A tryptophan on one strand of the target, a DUF3024 domain-containing protein from Acidiferrobacter, is the landmark of the site where this nanobody sits. Every structure and binding verdict here comes from computation, with nothing measured.

Target: MNDLVAPPIHPNDVDRRRILRLLKNRRRYRYVTPTVLPGPEGYIVRSPCCSRTVDSAGGVIDVAWLRFRSGHNVWHLYRRDHITDAWVIQSAQPSLAEAVAELNDDPARVYWA

Starting nanobody: QVQLVESGGGLVQAGDSLRLSCAASGRTFGRYGMGWFRQALGKEREFVAVINWSGRYTYYTDSVKGRFTISRDNAKNTVYLQMNSLKPEDTAVYYCARAFILVLEELGSEELYDYWGQGTQVTVSS

Structure prediction before any mutation:
């Protein structure tokens, strides 16, 4: 058995499904079903929006982008600024699990609208 | 597919104004940000300005703030760059580009723009 395994490339389906499972541990909004899509160097989390001020049509909004930075072996977690329609970096985490934990806890109340 | 066509460039004197236009052909811009970049002879292409989909957010590189204004007309699938008080340092080929993703800390990162125009030359004589 080879003792060295190449690092996974992001996005990939295994980690996408892992993120979806980890999102079940959300502190709030547990009654909605988020989706996890491939995104640049990572994953985009989307959720149904209950707020008409964020999406007047009541559709699906971008919640977070989990981006792996291979040069530093860290995960950047971005929030969506719905006024500018741009991503804003919120934190850097050493692992995917820790990035999703911050997303689930949302201590600054900036991801889940 | 989106194809972007810039127009409105030309030769002007320092202090003059020009308005550049960038029109999409074929399809709409979609719900994307649009930016302007420029490249002077012998230099790397640099960010000038960006506008988000709704037009409510704009951002400018420091050297053009107060002189240039980016705007858009989504009904016409057109983005504009109004350039006032032109300086010889503004001489460049100007490109419009569509941002497939906007990142506020990386607005000038060309890899985040997926469609580019062919460019229009602006020459400002002293």
């Amino acid at each position: 058995m080879n003792d060295l395994v190449a690092p996974p490339i992001h996005p990939n389906d295994v980690d996408r499904r892992r993120i979806l499972r980890l999102l079940k541990n959300r502190r709030r909004y547990r009654y909605v079903t988020p989706t996890v899509l491939p995104g640049p160097e990572g994953y985009i989390v989307r959720s149904p929006c209950c707020s008409r001020t964020v999406d007047s049509a009541g559709g699906v909004i971008d919640v977070a982008w989990l981006r792996f930075r291979s040069g530093h072996n860290v995960w950047h977690l971005y929030r969506r600024d719905h006024i500018t329609d741009a991503w804003v970096i919120q934190s850097a985490q050493p692992s995917l699990a820790e990035a999703v934990a911050e997303l689930n806890d949302d201590p600054a109340r900036v991801y889940w609208a | 597919q989106v194809q972007l066509v810039e127009s409105g460039g030309g030769l002007v004197q320092a202090g003059d104004s020009l308005r550049l236009s960038c029109a999409a052909s074929g399809r709409t811009f979609g719900r994307y940000g649009m930016g302007w970049f420029r490249q002077a002879l012998g230099k790397e292409r640099e960010f000038v300005a960006v506008i988000n989909w709704s037009g409510r957010y704009t951002y400018y590189t420091d050297s053009v703030k107060g002189r240039f204004t980016i705007s858009r007309d989504n009904a016409k699938n057109t983005v504009y760059l109004q350039m006032n008080s032109l300086k010889p340092e503004d001489t460049a080929v100007y490109y419009c580009a569509r941002a497939f993703i906007l990142v506020l800390e990386e607005l000038g990162s060309e890899e985040l723009y997926d469609y580019w125009g062919q460019g229009t030359q602006v020459t400002v004589s002293s």

Numbering runs sequentially along each chain, not by an antibody scheme. The tryptophan is target Trp87, and the binder's CDR3 lies along its strand, with Leu102 and Leu104 making backbone hydrogen bonds to it. CDR2 meets the target loop at Ile83 and Thr84. Each step makes substitutions in the running best and is compared with it.

## Step 1: Position 52

Q: What does N52H do in CDR2?

A: Predicted affinity decreases sharply. Binder Asn52 packs on target Thr84 and hydrogen-bonds to the backbone of Ile83 and Thr84, while the histidine variant has no reliable pose. A ring probably cannot reproduce the small amide's fit. The starting design stays.

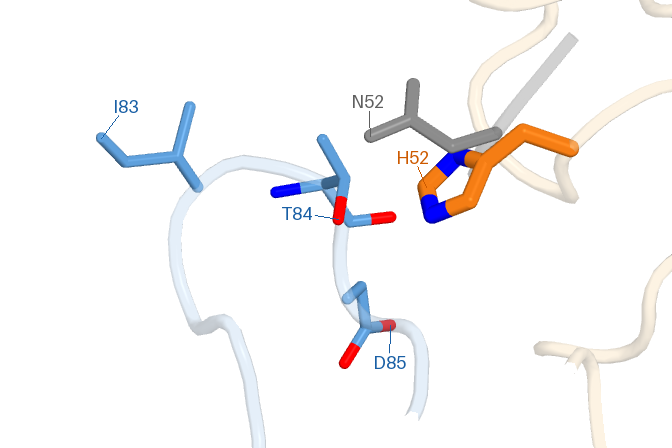
N52H beside target Ile83, Thr84 and Asp85, with the old side chain gray, the new one orange and target residues blue. In every panel, a dashed line is a polar contact in that particular model; the text counts only contacts that most of the models share.

## Step 2: Position 53

Q: How does W53R fare in CDR2?

A: The design is much more likely to bind, by the model. Tryptophan only grazes target Asp85, whereas arginine packs against it and forms a salt bridge. That pairing apparently outweighs the nearby positive charge of target Arg80. W53R enters the running best.

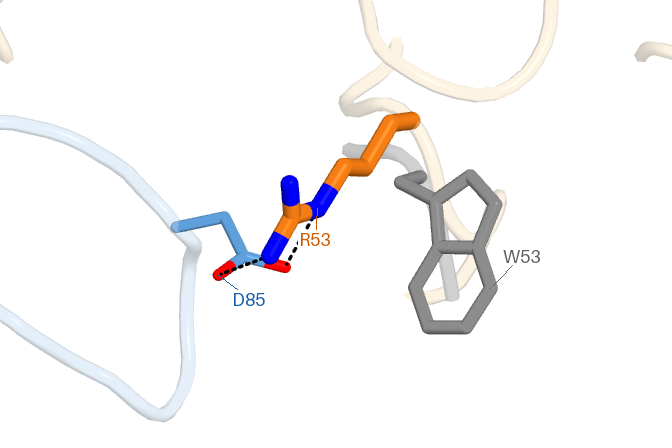
W53R with target Asp85.

## Step 3: A CDR3 pair

Q: What follows from L102I and E106S?

A: Predicted affinity falls steeply, and the model cannot place the binder with confidence. Leu102 had packed on target Ala86, and Glu106 had paired with target Arg67. Serine cannot form that salt bridge, but the blame cannot be divided. Both are dropped.

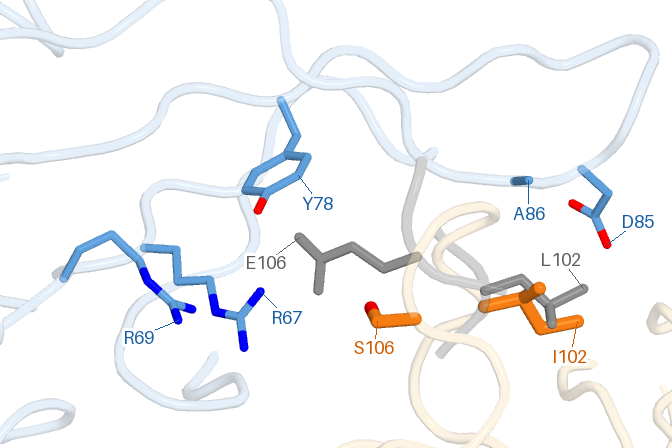
L102I and E106S near target Arg67, Tyr78, Asp85 and Ala86.

## Step 4: Across CDR3

Q: What about F100L, L102R, V103I and L112Y?

A: By the model, binding is less likely. Arg102 gains hydrogen bonds to the target backbone at Thr84 and Asp85, Tyr112 gains one to Arg67, and Ile103 keeps valine's partners. However, Leu100 loses target Pro40, binder Asn52 loses its bond to Thr84, and binder Glu105 lets go of Val88 and the Ile89 backbone. The losses seem to dominate, and the set is discarded.

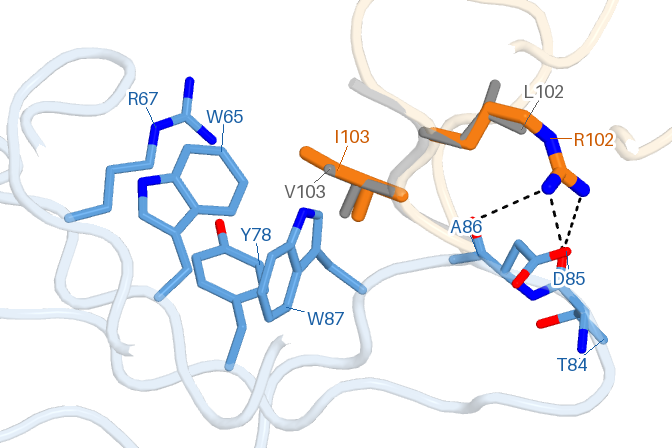
L102R and V103I among target Trp65, Tyr78 and Thr84 through Trp87.

## Step 5: Two rings and two leucines

Q: How do Y57H, F100N, L102I and L112M perform together?

A: Predicted affinity decreases greatly, with no dependable pose. Tyr57, Phe100 and Leu102 had rested on target Thr84, Pro40 and Ala86 respectively, while Leu112 only brushed Arg67. Making the aromatic positions more polar may weaken packing, though no cause is isolated. None is kept.

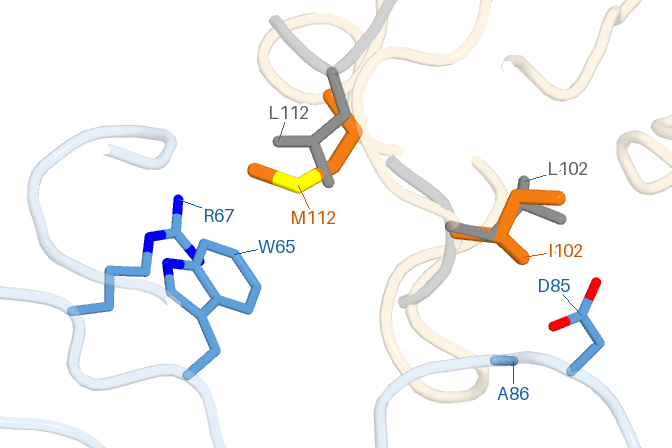
L102I and L112M near target Trp65, Arg67, Asp85 and Ala86.

## Step 6: Charge and polarity

Q: What comes of R53L, R56D, L102R and V103N?

A: The model rates binding far less likely and settles on no pose. Leu53 cannot keep the salt bridge to target Asp85, and Asn103 puts a polar amide where valine met target Trp65 and Tyr78. Either could hurt, as could the other substitutions, although Arg56 had no stable contact. The running best stands.

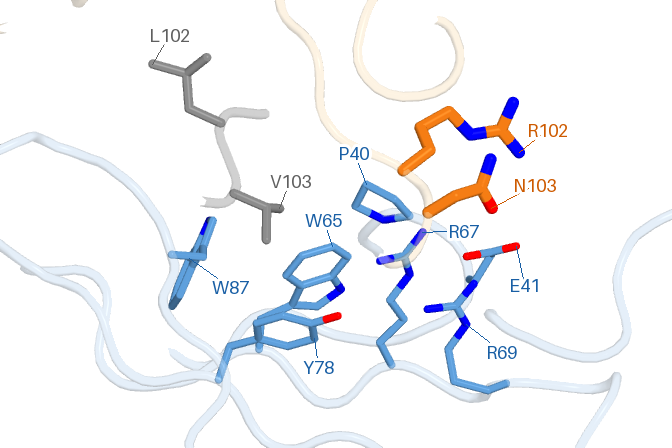
L102R and V103N, overlaid on the earlier design's pose, near target Trp65, Arg67, Tyr78 and Trp87.

## Step 7: Along the strand

Q: What happens with F100I, L102M, L104I and E105D?

A: Predicted affinity decreases. Ile100 hardly reaches target Pro40, Met102 loses Ala86, and the shorter Asp105 only skims Ile89. Ile104 preserves leucine's contacts. In CDR2, Tyr57 gains target Ile83 but Asn52 loses its bond to Thr84. Thinner packing plausibly explains the decline, and the set is dropped.

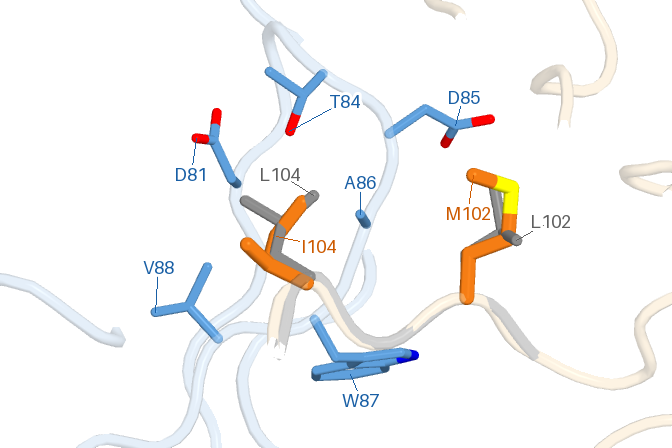
L104I and L102M beside target Thr84, Ala86, Trp87 and Val88.

## Step 8: Similar sizes

Q: What is the effect of N52D with I101L?

A: Binding becomes much less likely, by the model, and no convincing pose emerges. Aspartate lacks the donor group with which Asn52 can bond to the target Thr84 backbone. Leucine reshapes a side chain nestled against target Pro40, Trp65 and Trp87. Either might be responsible, and neither is retained.

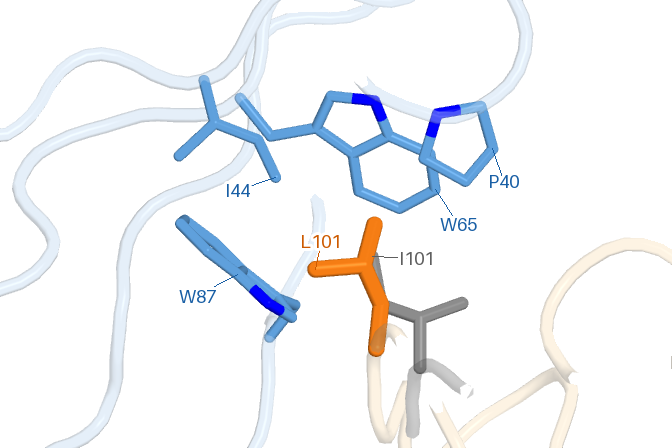
I101L among target Pro40, Ile44, Trp65 and Trp87.

## Step 9: Both loops

Q: Where do N52Q, Y57N, I101R and L102F lead?

A: They lead to a large decrease in predicted affinity, without a trustworthy pose. Both CDR2 residues on target Thr84 change, a charge replaces Ile101 on a hydrophobic patch, and a ring replaces Leu102 over target Ala86. Any of these could disturb the fit, and all are dropped.

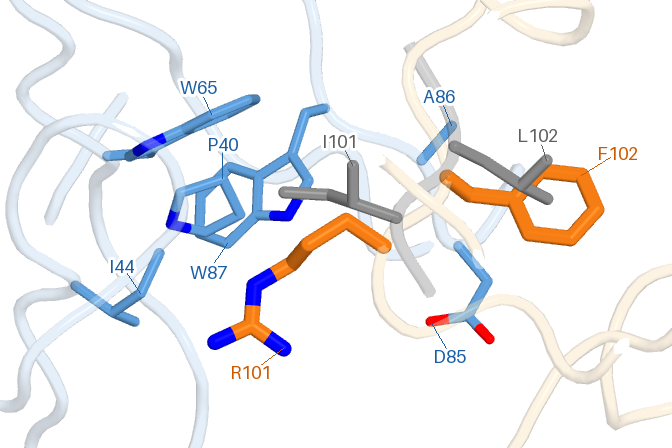
I101R and L102F near target Pro40, Trp65, Ala86 and Trp87.

## Step 10: Three loops

Q: How does the model judge G30S, Y57F, L104I and E110Q?

A: Predicted affinity increases. Ile104 keeps target Ala86, Val88 and the backbone bond to Trp87, and adds packing on Thr84. Phe57 rests on Thr84 as tyrosine did, while positions 30 and 110 make no lasting contact. The added packing may help, but credit belongs to the group, which is carried forward.

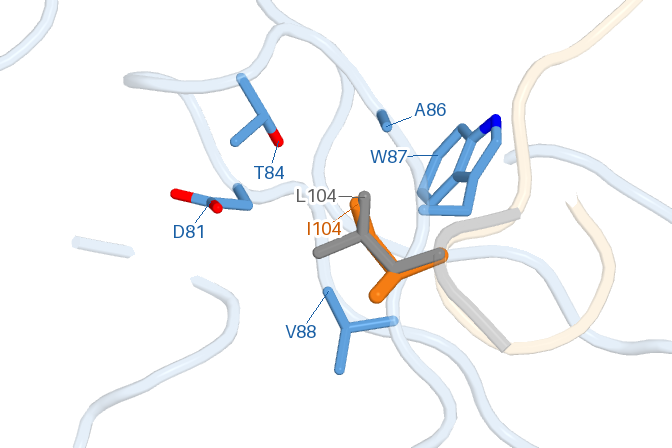
L104I with target Asp81, Thr84, Ala86, Trp87 and Val88.

## Step 11: Position 33

Q: What does G33A do in CDR1?

A: Predicted affinity is essentially unchanged. Neither glycine nor alanine holds a target contact. A salt bridge from binder Glu111 to target Arg67 disappears at no evident cost. The substitution is not adopted here.

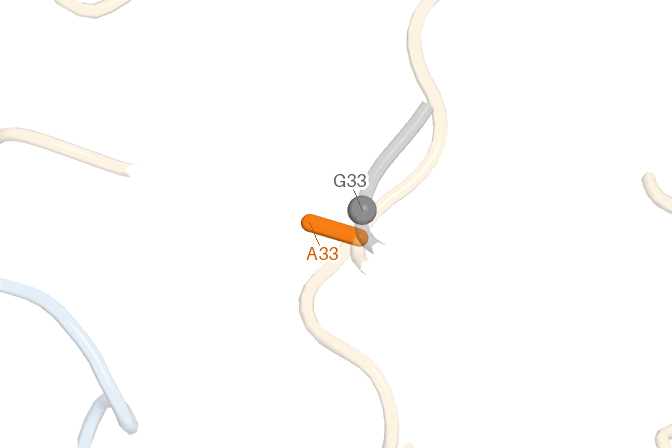
G33A, with no target residue close enough to draw.

## Step 12: Positions 33 and 103

Q: What if G33A comes with V103I?

A: This pair is more likely to bind, by the model. Ile103 packs on target Trp65 and Tyr78 as valine did, and its extra carbon may fill that aromatic surface better. Since G33A alone is neutral, V103I is the likelier source, though the two may cooperate. Binder Glu106 and Glu111 both lose their salt bridges to target Arg67. The pair joins the running best.

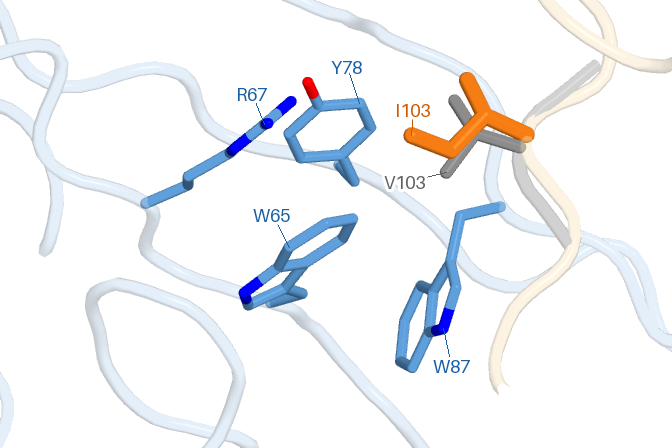
V103I with target Trp65, Arg67, Tyr78 and Trp87.

## Step 13: Four contact positions

Q: What results from R53P, F57L, F100H and L102N?

A: Predicted affinity decreases heavily, and the binder's placement is uncertain. Proline cannot pair with target Asp85, and the side chains on target Thr84, Pro40 and Ala86 become smaller or more polar. Their separate costs are unknown, and none is kept.

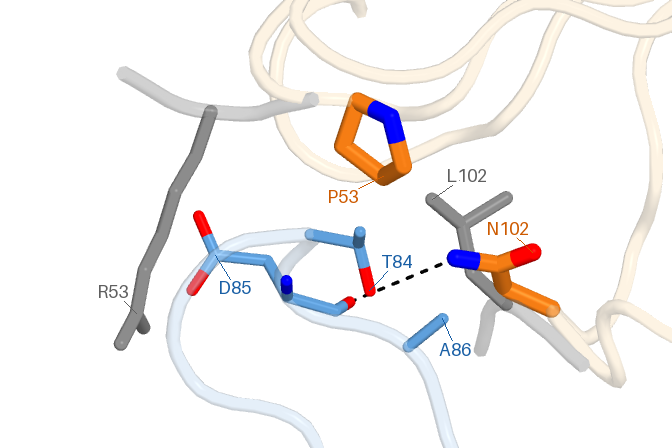
L102N and R53P near target Thr84, Asp85 and Ala86.

## Step 14: Position 31

Q: How does R31D fare in CDR1?

A: The modelled likelihood of binding stays about level. Neither side chain engages the target consistently, which probably explains why reversing the charge matters so little. Arg31 stays.

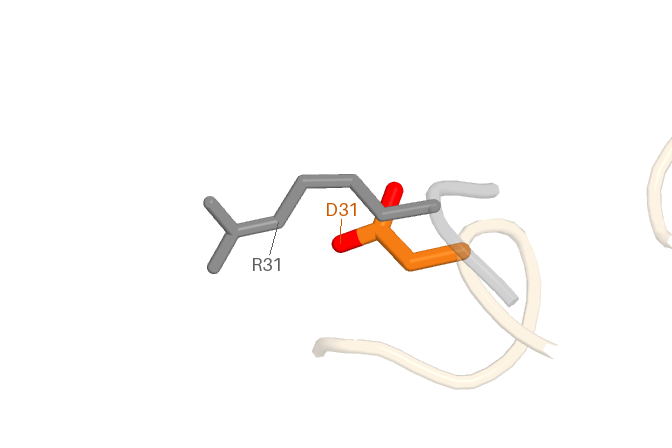
R31D, with no target residue within drawing range.

## Step 15: Neighbors in CDR3

Q: What do I101Y and L102S bring?

A: Binding is far less likely, by the model. Tyr101 keeps target Pro40 and Trp87 and reaches Ile44, but loses Trp65. Ser102 still touches Ala86 and bonds to the Trp87 backbone, with less nonpolar surface to offer. Poorer hydrophobic fit at either position could be the cause. Both are discarded.

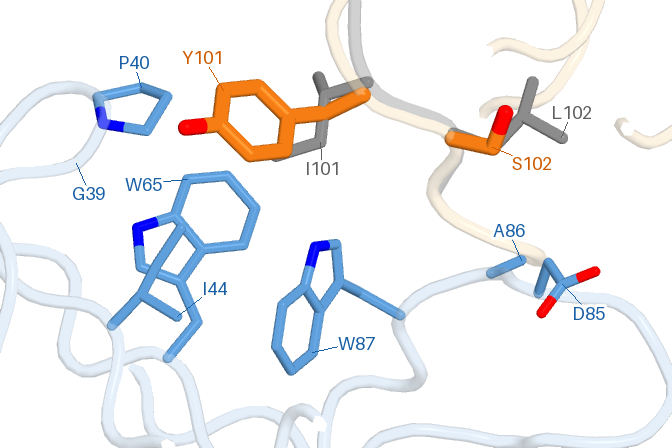
I101Y and L102S among target Pro40, Ile44, Trp65, Ala86 and Trp87.

## Step 16: Position 112

Q: What is the result of L112N in CDR3?

A: Predicted affinity barely moves. Leu112 has no persistent target contact by now, and asparagine makes none, so polarity seems unimportant here. Leucine remains.

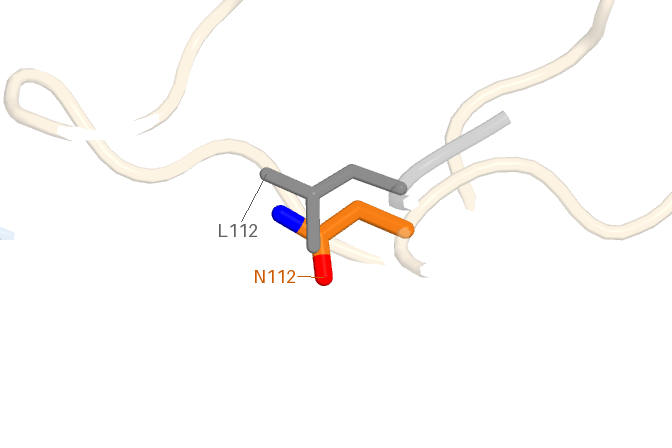
L112N, with no target residue near enough to show.

## Step 17: Position 102

Q: What does L102I do by itself?

A: The model finds the design less likely to bind. Isoleucine keeps target Ala86 and the Trp87 backbone bond, and even adds packing on Asp85, so the contacts do not explain the decline. Leu102 is retained.

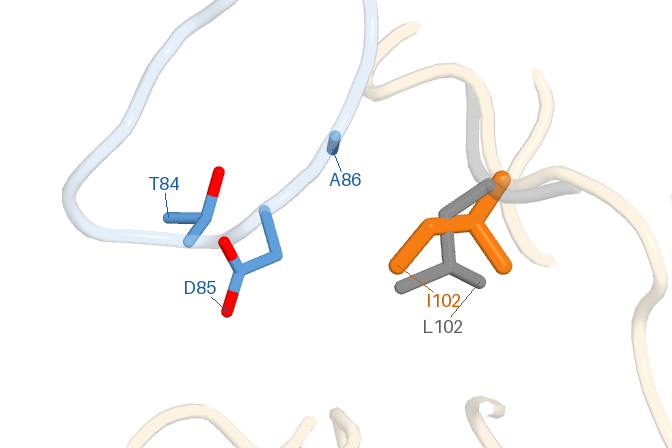
L102I beside target Thr84, Asp85 and Ala86.

## Step 18: Position 57

Q: How does F57E fare in CDR2?

A: Predicted affinity decreases markedly. Glutamate touches target Ile83 as well as Thr84, and binder Glu106 regains Arg67. Yet binder Asn52 stops packing on Thr84, Ile103 loses Tyr78, and Arg53 no longer lies near Arg80. A carboxylate seems a poor stand-in for a ring against this loop. Phe57 stays.

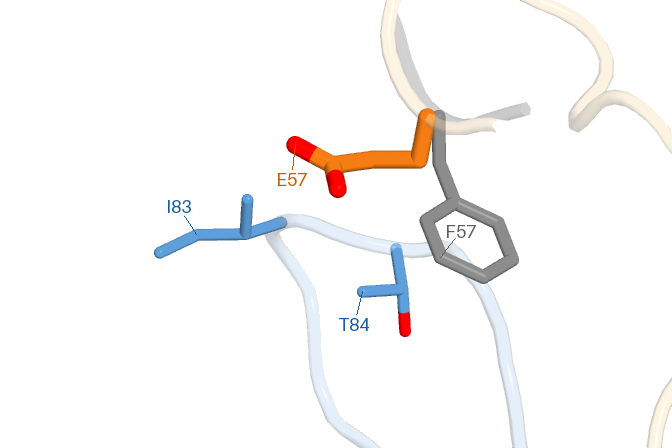
F57E with target Ile83 and Thr84.

## What the target wants

The overall best is the design from step 12, carrying G30S, G33A, W53R, Y57F, V103I, L104I and E110Q. It has a confidently modelled interface and is predicted to be much more likely to bind than the start.

Final nanobody: QVQLVESGGGLVQAGDSLRLSCAASGRTFSRYAMGWFRQALGKEREFVAVINRSGRFTYYTDSVKGRFTISRDNAKNTVYLQMNSLKPEDTAVYYCARAFILIIEELGSQELYDYWGQGTQVTVSS

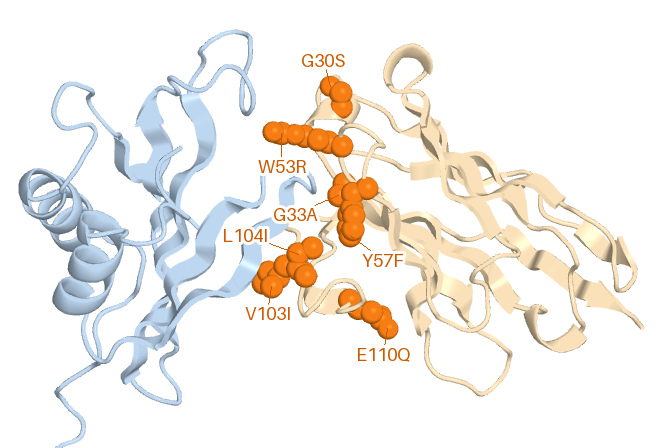
The final complex, with the target pale blue, the binder pale orange and side chains that differ from the start as orange spheres.

The predictions favor a hydrophobic CDR3 paired with the backbone of target Trp87. Binder Phe100 covers Pro40, Ile101 meets Pro40, Trp65 and Trp87, and Leu102 rests on Ala86. Ile103 fits Trp65 and Tyr78, Ile104 spans Thr84, Ala86 and Val88, and Glu105 reaches Ile89. In CDR2 they favor a small amide at 52 for the target Thr84 backbone, arginine at 53 for Asp85, and an aromatic ring at 57 on Thr84.

They disfavor histidine at binder position 52, glutamate at 57 and even isoleucine at 102. Replacing Phe100 or Ile101 also looks risky, though that evidence comes only from combined substitutions. Binder positions 31 and 112 tolerate the single changes tried, and salt bridges to target Arg67 appear dispensable, so extra polar contacts are not worth sacrificing the core packing.